# Editing a minibinder against a DUF1320 protein

The surface this binder covered was mostly helical, with a loop along one edge and a stretch of leucines and tyrosines bordered by charged side chains. It belongs to a DUF1320 domain-containing protein from Desulfurobacteriaceae.

Target sequence: MTEFISIEDFEDSPVSVDEKAIERGNLYAERVLSKLGIPSSQFSQLKDNPHLKELARTYALYVTVIDYYTGDGNESEYNEKVKAYKELLKNIESSITLESLGITTGGTSVGFASFPIRRG

Starting binder, 66 residues: QHSSSSSSSASARRLRRMIRGLERMIRSFERMAEFFRRQGNEKAERGARQLLRLDREQLRRLRAQQ

Computed backbone of the complex, before any changes:
């Protein structure tokens, strides 16, 4: 599993982000790359991409907030925060494209790295 | 000289932890909002600033309980 984020990325965290939440954030970033057709053997080349790191970090915070607040908090404020996290994740994810990652498709075979997605 | 119960002291410690944690989350989203502003990702910046607004409102309420 690619470590886009680690415990060090949460030194300033408002809640205890645990190892499972970090793993879920990293898996979510890998899922986004898989949807783009990027093979898992190439994920480590992208681990330092700041957009992927922000995606993984935000997802880890999101799942931590959900687990922390289940059933106990102000329901209206909780729902509003959950909605805001989902919208933020969607907008970060939409900025992660083959082009923004520096991966050419169907055109020139120059540049970053050869990926099998050009073969379909 | 006044004495405090131990349950009152435990509640005060819990409140301070919540406040410090929320302050840290606010700083994290401030950095994120600035990152997306520099990248030109207006929608992600707006989302981070929305979370900032919610967290700052909560922080004001928690500080009022001190």
């Amino acid at each position: 599993m690619t470590e886009f984020i680690s415990i060090e990325d949460f030194e300033d965290s408002p809640v205890s982000v645990d190892e499972k939440a970090i793993e879920r954030g990293n898996l979510y970033a890998e899922r986004v790359l898989s949807k783009l057709g990027i093979p898992s053997s190439q994920f480590s080349q992208l681990k330092d991409n700041p957009h992927l790191k922000e995606l993984a970090r935000t997802y880890a915070l999101y799942v931590t907030v959900i687990d922390y607040y289940t059933g106990d908090g102000n329901e209206s404020e909780y729902n509003e925060k959950v909605k805001a996290y989902k919208e933020l994740l969607k907008n970060i994810e939409s900025s992660i494209t083959l082009e923004s990652l520096g991966i050419t498709t169907g055109g020139t075979s120059v540049g970053f790295a050869s990926f099998p997605i050009r073969r379909g | 000289q006044h004495s405090s119960s131990s349950s009152s002291s435990a509640s005060a410690r819990r409140l301070r932890r919540m406040i410090r944690g929320l302050e840290r989350m606010i700083r994290s989203f401030e950095r994120m909002a600035e990152f997306f502003r520099r990248q030109g990702n207006e929608k992600a910046e707006r989302g981070a600033r929305q979370l900032l607004r919610l967290d700052r409102e909560q922080l004001r309420r928690l500080r009022a309980q001190q």

The binder laid two helices on this surface, with a connecting loop around its position 41. Every structure and outcome here was computed, and none was measured in an assay. In each round, a script edited the best binder so far, called the parent.

## Round 1: G to N at position 47, L to R at 62

In the second helix, binder G47 grazed target L88, and binder L62 had no lasting contact. The edits were predicted to make the binder stickier, and both were kept.

The asparagine packed on target E87 and L88 and hydrogen-bonded to target N91. With the arginine making no steady contact, filling the gap at glycine seemed the likelier cause.

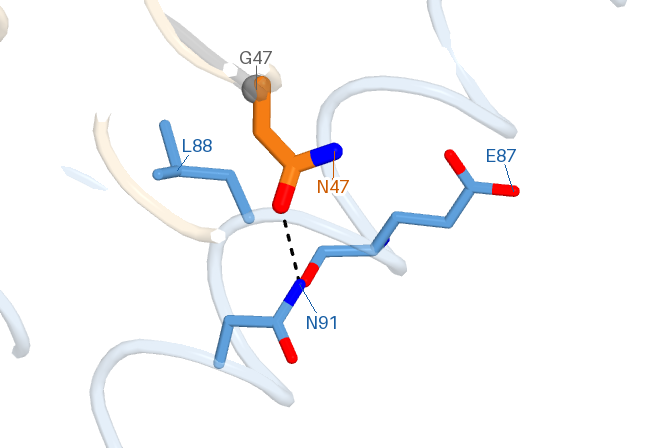
G to N at position 47 near target E87, L88 and N91, with the old side chain gray, the new one orange and target residues blue. Here and below, any dashes link polar atoms that lie close in one sampled model; the discussion ignores those that don't recur across predictions.

## Round 2: M to F at position 18, M to L at 25

In the first helix, binder M18 had no steady partner, and binder M25 brushed target Y85. The variant was expected to bind about as well as the parent, which stayed.

Both new residues packed on target P14, and the leucine also reached target L61. A contact lost between binder F35 and target E54 may have offset these gains.

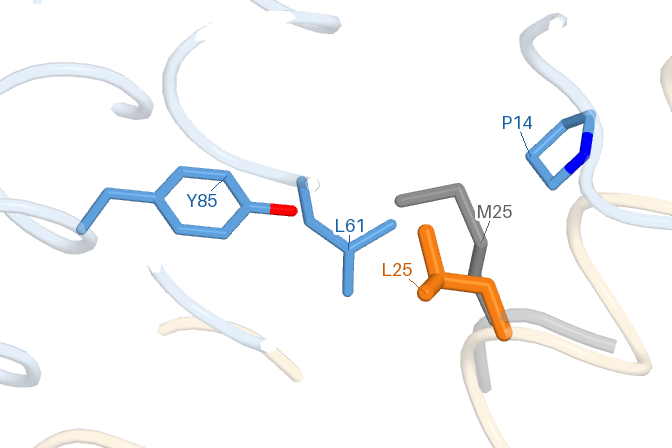
M to L at position 25, with target P14, L61 and Y85.

## Round 3: N to K at position 47, L to R at 54

Binder N47 held target E87, L88 and N91, while binder L54 lay against target E80 and K81. The verdict was much poorer predicted binding, and the edits were dropped.

No reliable pose emerged. Losing the asparagine's hydrogen bond or the leucine's packing could have been responsible.

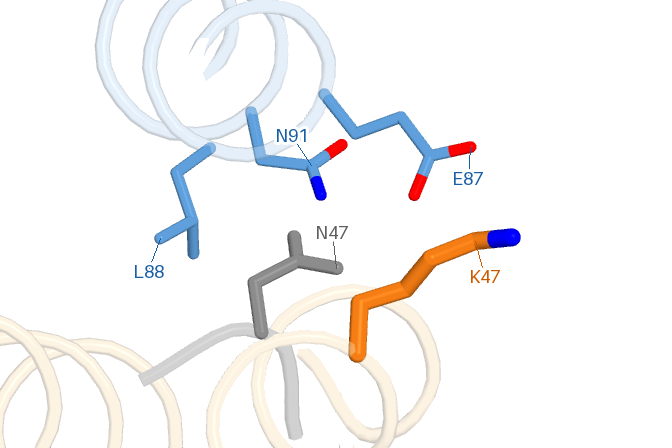
N to K at position 47, with target E87, L88 and N91.

## Round 4: L to S at position 54, R to G at 61

Binder L54 rested on target E80 and K81, and binder R61 formed a salt bridge with target E77. The computed effect was strongly unfavorable, so the parent stood.

The binder's placement became uncertain. Both edits removed side-chain atoms that could make contacts, and glycine also tends to loosen helices.

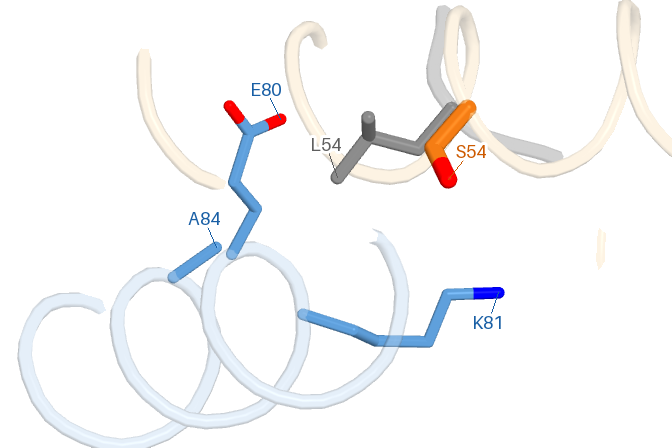
L to S at position 54, with target E80, K81 and A84.

## Round 5: R to L at position 17, Q to N at 39, L to Y at 51, Q to A at 58

Binder R17 had no steady contact. Binder Q39 touched target H51, binder L51 packed on target A84 and Y85, and binder Q58 hydrogen-bonded to target K81. The variant was predicted to grip far less firmly and was discarded.

Without a trustworthy pose, crowding by tyrosine and the missing glutamine hydrogen bond remained guesses.

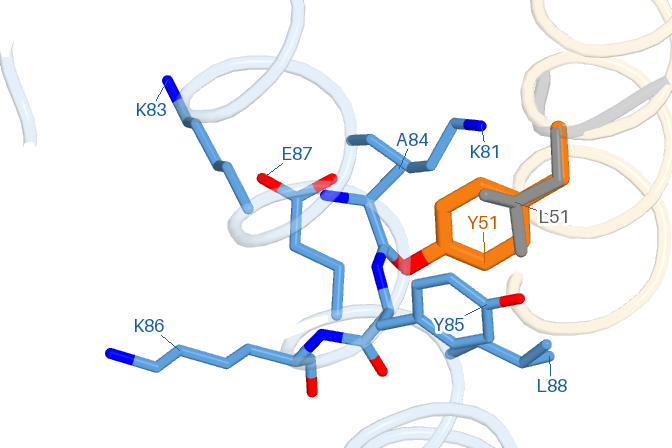
L to Y at position 51, laid onto the parent's pose, near target A84, Y85 and L88.

## Round 6: M to F at position 18, M to L at 25, S to Y at 28, M to L at 32

Binder M18 lacked a partner, binder M25 and S28 skimmed target Y85 and R57 respectively, and binder M32 packed on target L88. By the model's reckoning this was a stronger binder, and it became the parent.

The phenylalanine met target Y69, and the leucines at 25 and 32 met target P14 and E54. The tyrosine packed on target R57 and L61 and hydrogen-bonded to target E54. Since the first two edits had been neutral in round 2, the other pair probably made the difference.

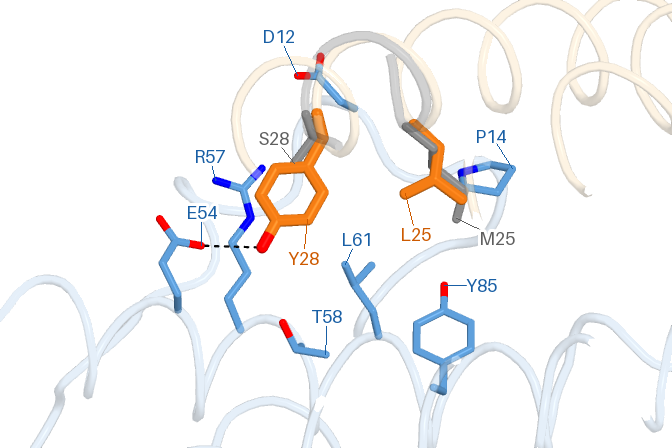
S to Y at position 28 and M to L at 25, near target P14, E54, R57 and L61.

## Round 7: E to R at position 34, F to K at 35, E to R at 57

Binder F35 packed on target P50, H51 and E54, while neither glutamate had a steady contact. The edits made the modelled binder stickier, and all were carried forward.

Binder K35 formed a salt bridge with target E54, despite sitting near the like charge of target R57. Binder R57 paired with target E80, and binder R34 stayed free. Binder L25 and F29 gained packing, while binder Y28 and L32 lost their contacts with target E54. Better charge matching plausibly helped, though no edit was isolated.

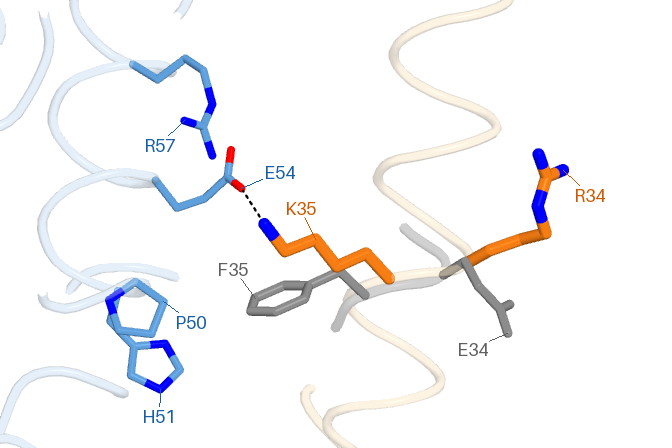
F to K at position 35 and E to R at 34, with target P50, H51, E54 and R57.

## Round 8: N to E at position 47, D to T at 55, Q to E at 58

Binder N47 hydrogen-bonded to target N91, while binder D55 and Q58 held target K81 by a salt bridge and a hydrogen bond. The variant was expected to bind far less avidly and was set aside.

It had no dependable pose. Besides removing the aspartate, the edits may have put acids too near target E87 and E77.

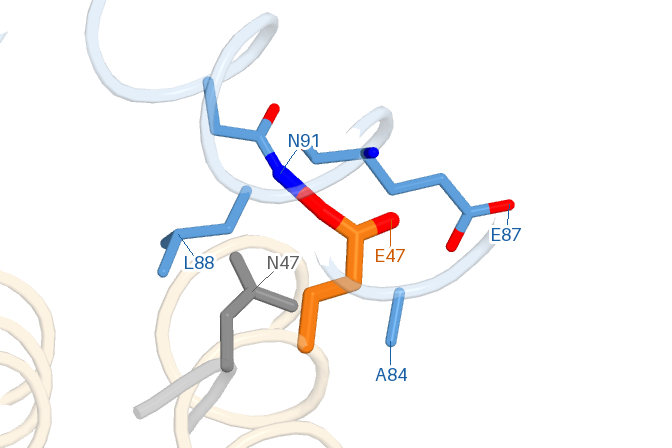
N to E at position 47, with target A84, E87, L88 and N91.

## Round 9: G to D at position 21, L to V at 22, Q to K at 39

All three old residues made glancing contacts: binder G21 with target P14 and V15, binder L22 with target Y69 and K81, and binder Q39 with target H51. Predicted binding was essentially unaffected, and the parent remained.

The aspartate packed on target V15 and hydrogen-bonded to target Y68. The other two made no steady contact, and binder F36 left target L88, so gains and losses perhaps cancelled.

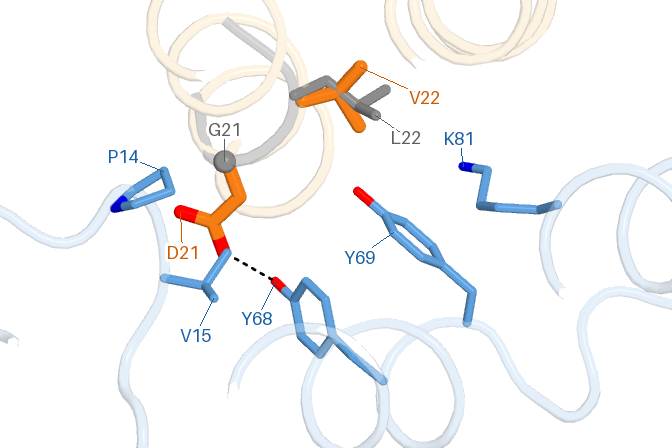
G to D at position 21 and L to V at 22, near target P14, V15, Y68 and Y69.

## Round 10: A to R at position 44, Q to L at 58

Binder A44 sat against target N91, and binder Q58 packed on target E77 and hydrogen-bonded to target K81. The computed effect was very unfavorable, and neither edit survived.

The arginine reached target I92 and S95, but the leucine only grazed target E77, and binder K35 lost its salt bridge. The polar contacts surrendered probably outweighed those gained.

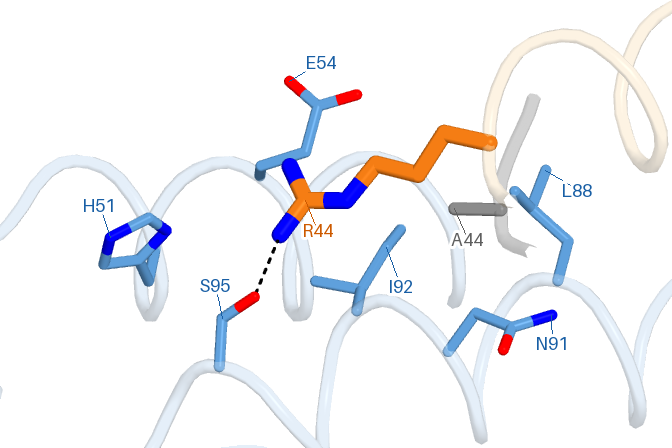
A to R at position 44, near target N91, I92 and S95.

## Round 11: F to M at position 18, L to M at 32

Binder F18 packed on target Y68 and Y69, and binder L32 brushed target E54 and L88. Restoring both methionines gave a predicted grip about as firm as the parent's, and the parent was retained.

Binder M18 kept target Y68, and binder M32 packed on target E54. Alongside round 2, this pointed indirectly to binder Y28 as the main contributor in round 6.

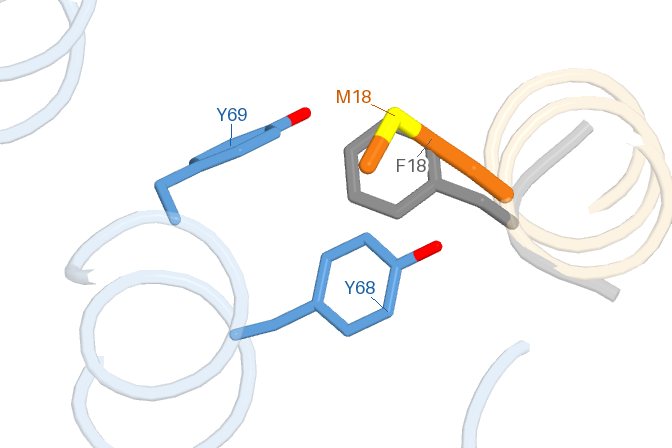
F to M at position 18, with target Y68 and Y69.

## Round 12: R to M at position 14, L to E at 25

Binder R14 had no steady partner, whereas binder L25 nestled among target P14, V15, L61 and V65. The model rated the variant a much weaker binder, and it was rejected.

The methionine stayed free. The glutamate kept target P14, formed a salt bridge with target K81 and hydrogen-bonded to target Y85. Those bonds probably could not repay the cost of placing a charge in a hydrophobic patch.

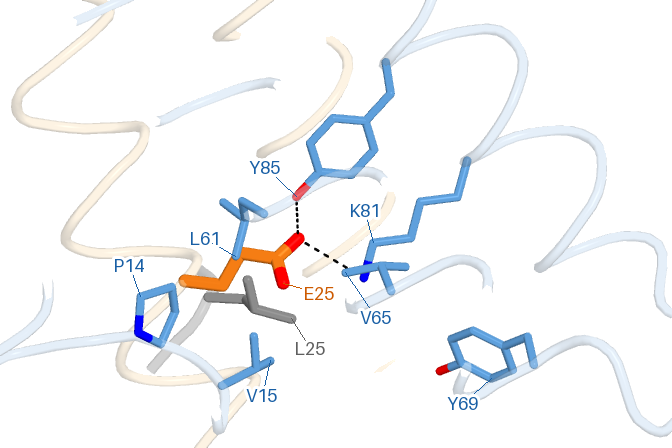
L to E at position 25, near target P14, V15, L61, V65, K81 and Y85.

## Round 13: Y to T at position 28, Q to Y at 39, N to Y at 41, L to T at 54

Binder Y28 packed on target P14 and L61, and binder Q39 skimmed target H51. Binder N41 hydrogen-bonded to target S95 and the backbone of target N91, while binder L54 covered target E80 and K81. The edits left the modelled binder far less sticky and were abandoned.

No convincing pose appeared, and with several contact sites altered at once, the cause could not be assigned.

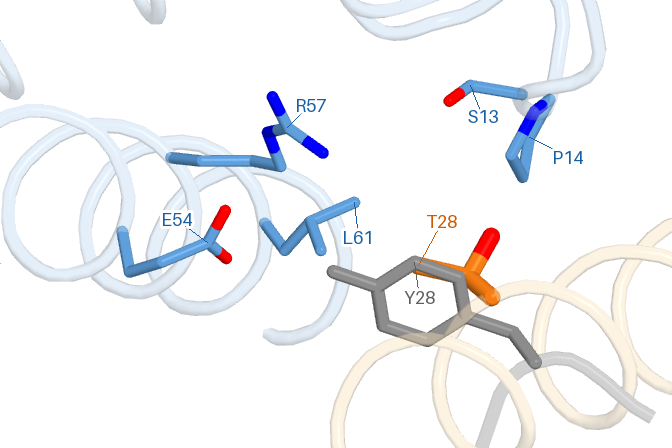
Y to T at position 28, near target P14, E54, R57 and L61.

## Round 14: F to Y at position 29, L to F at 32, Q to K at 39

Binder F29 packed on target L61 and Y85, while binder L32 lightly touched target E54 and L88, and binder Q39 grazed target H51. The variant was expected to bind much less avidly, so the parent stayed.

The tyrosine hydrogen-bonded to target Y85, the new phenylalanine packed on target E54, T58 and L88, and the lysine was free. Positions 25 and 29 both lost target L61, suggesting that the added bulk disturbed the hydrophobic center.

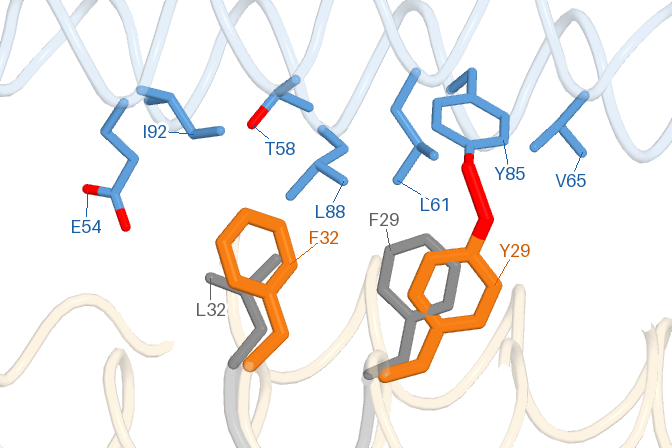
F to Y at position 29 and L to F at 32, near target T58, L61, Y85 and L88.

## Round 15: R to A at position 31, F to L at 36, L to W at 51

Binder R31 brushed target D12, binder F36 packed on target E54, L88 and I92, and binder L51 lay on target A84 and Y85. The result was far poorer predicted binding, and nothing was kept.

The alanine had no steady contact, the leucine retained only target I92, and the tryptophan reached target V65, K81 and Y85. Packing increased elsewhere, so the contacts did not clearly explain the drop.

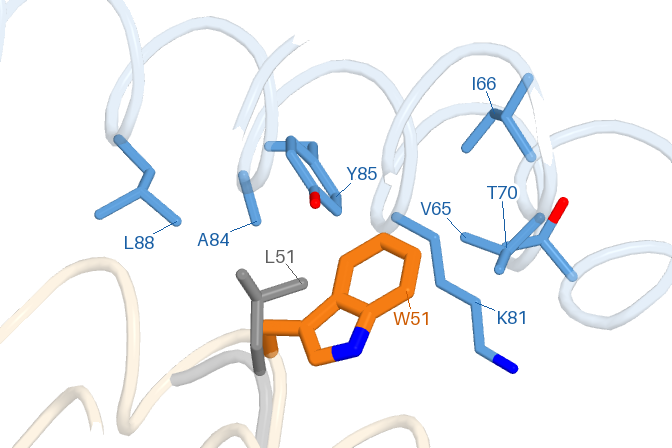
L to W at position 51, near target V65, K81, A84 and Y85.

## Round 16: L to F at position 25, K to Y at 43, L to R at 54, D to E at 55

Binder L25 filled the patch around target L61, and binder K43 leaned on target N91. Binder L54 packed on target E80 and K81, with binder D55 bridging to the latter. The computed effect was strongly unfavorable, and the edits were dropped.

The pose shifted. The glutamate kept the salt bridge, but the phenylalanine missed target L61, the tyrosine moved to target H51, and the arginine paired with target E87. Larger side chains may have pushed the helices out of register.

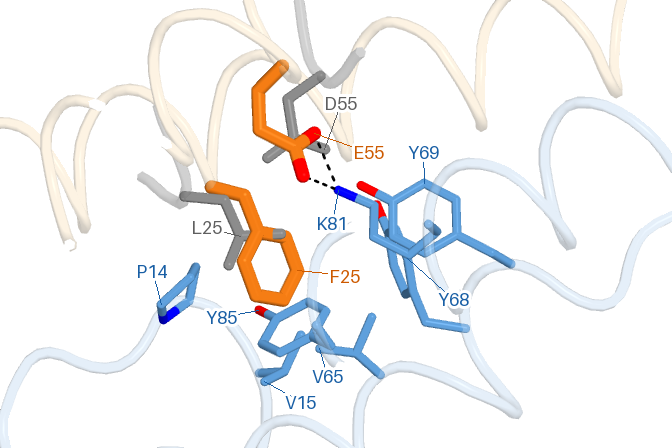
L to F at position 25 and D to E at 55, near target P14, V15, V65 and K81.

## What this target wants

The best design came from round 7 and included the edits from rounds 1 and 6. It was predicted to bind far better than the start, with a confidently modelled interface.

Final binder: QHSSSSSSSASARRLRRFIRGLERLIRYFERLARKFRRQGNEKAERNARQLLRLDRRQLRRRRAQQ

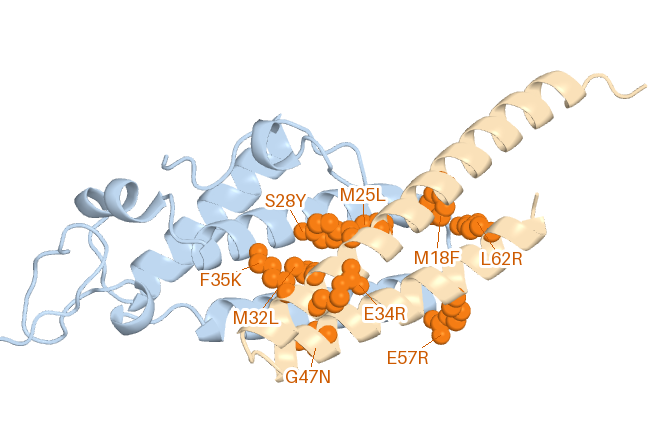
The final complex, with the target pale blue, the binder pale orange and side chains that differ from the start as orange spheres.

The predictions favored a closely fitted hydrophobic center. Binder L25, Y28 and F29 gathered around target P14 and L61, while binder F36 and L51 covered target L88, I92, A84 and Y85. Positions 18 and 32 appeared more forgiving.

Around that center, they favored asparagines at binder positions 41 and 47 for target N91, and binder D55 and Q58 for target K81. Positive side chains suited the acidic rim: binder K35 faced target E54, and binder R57, R61 and R62 met target E80, E77 and D72.

The predictions disfavored charge at binder positions 25 and 47, bulky aromatics at 51, and polar or charged replacements for binder L54. Each came with other edits, so these cautions are inferences. New contacts often accompanied worse predicted binding when established ones were lost.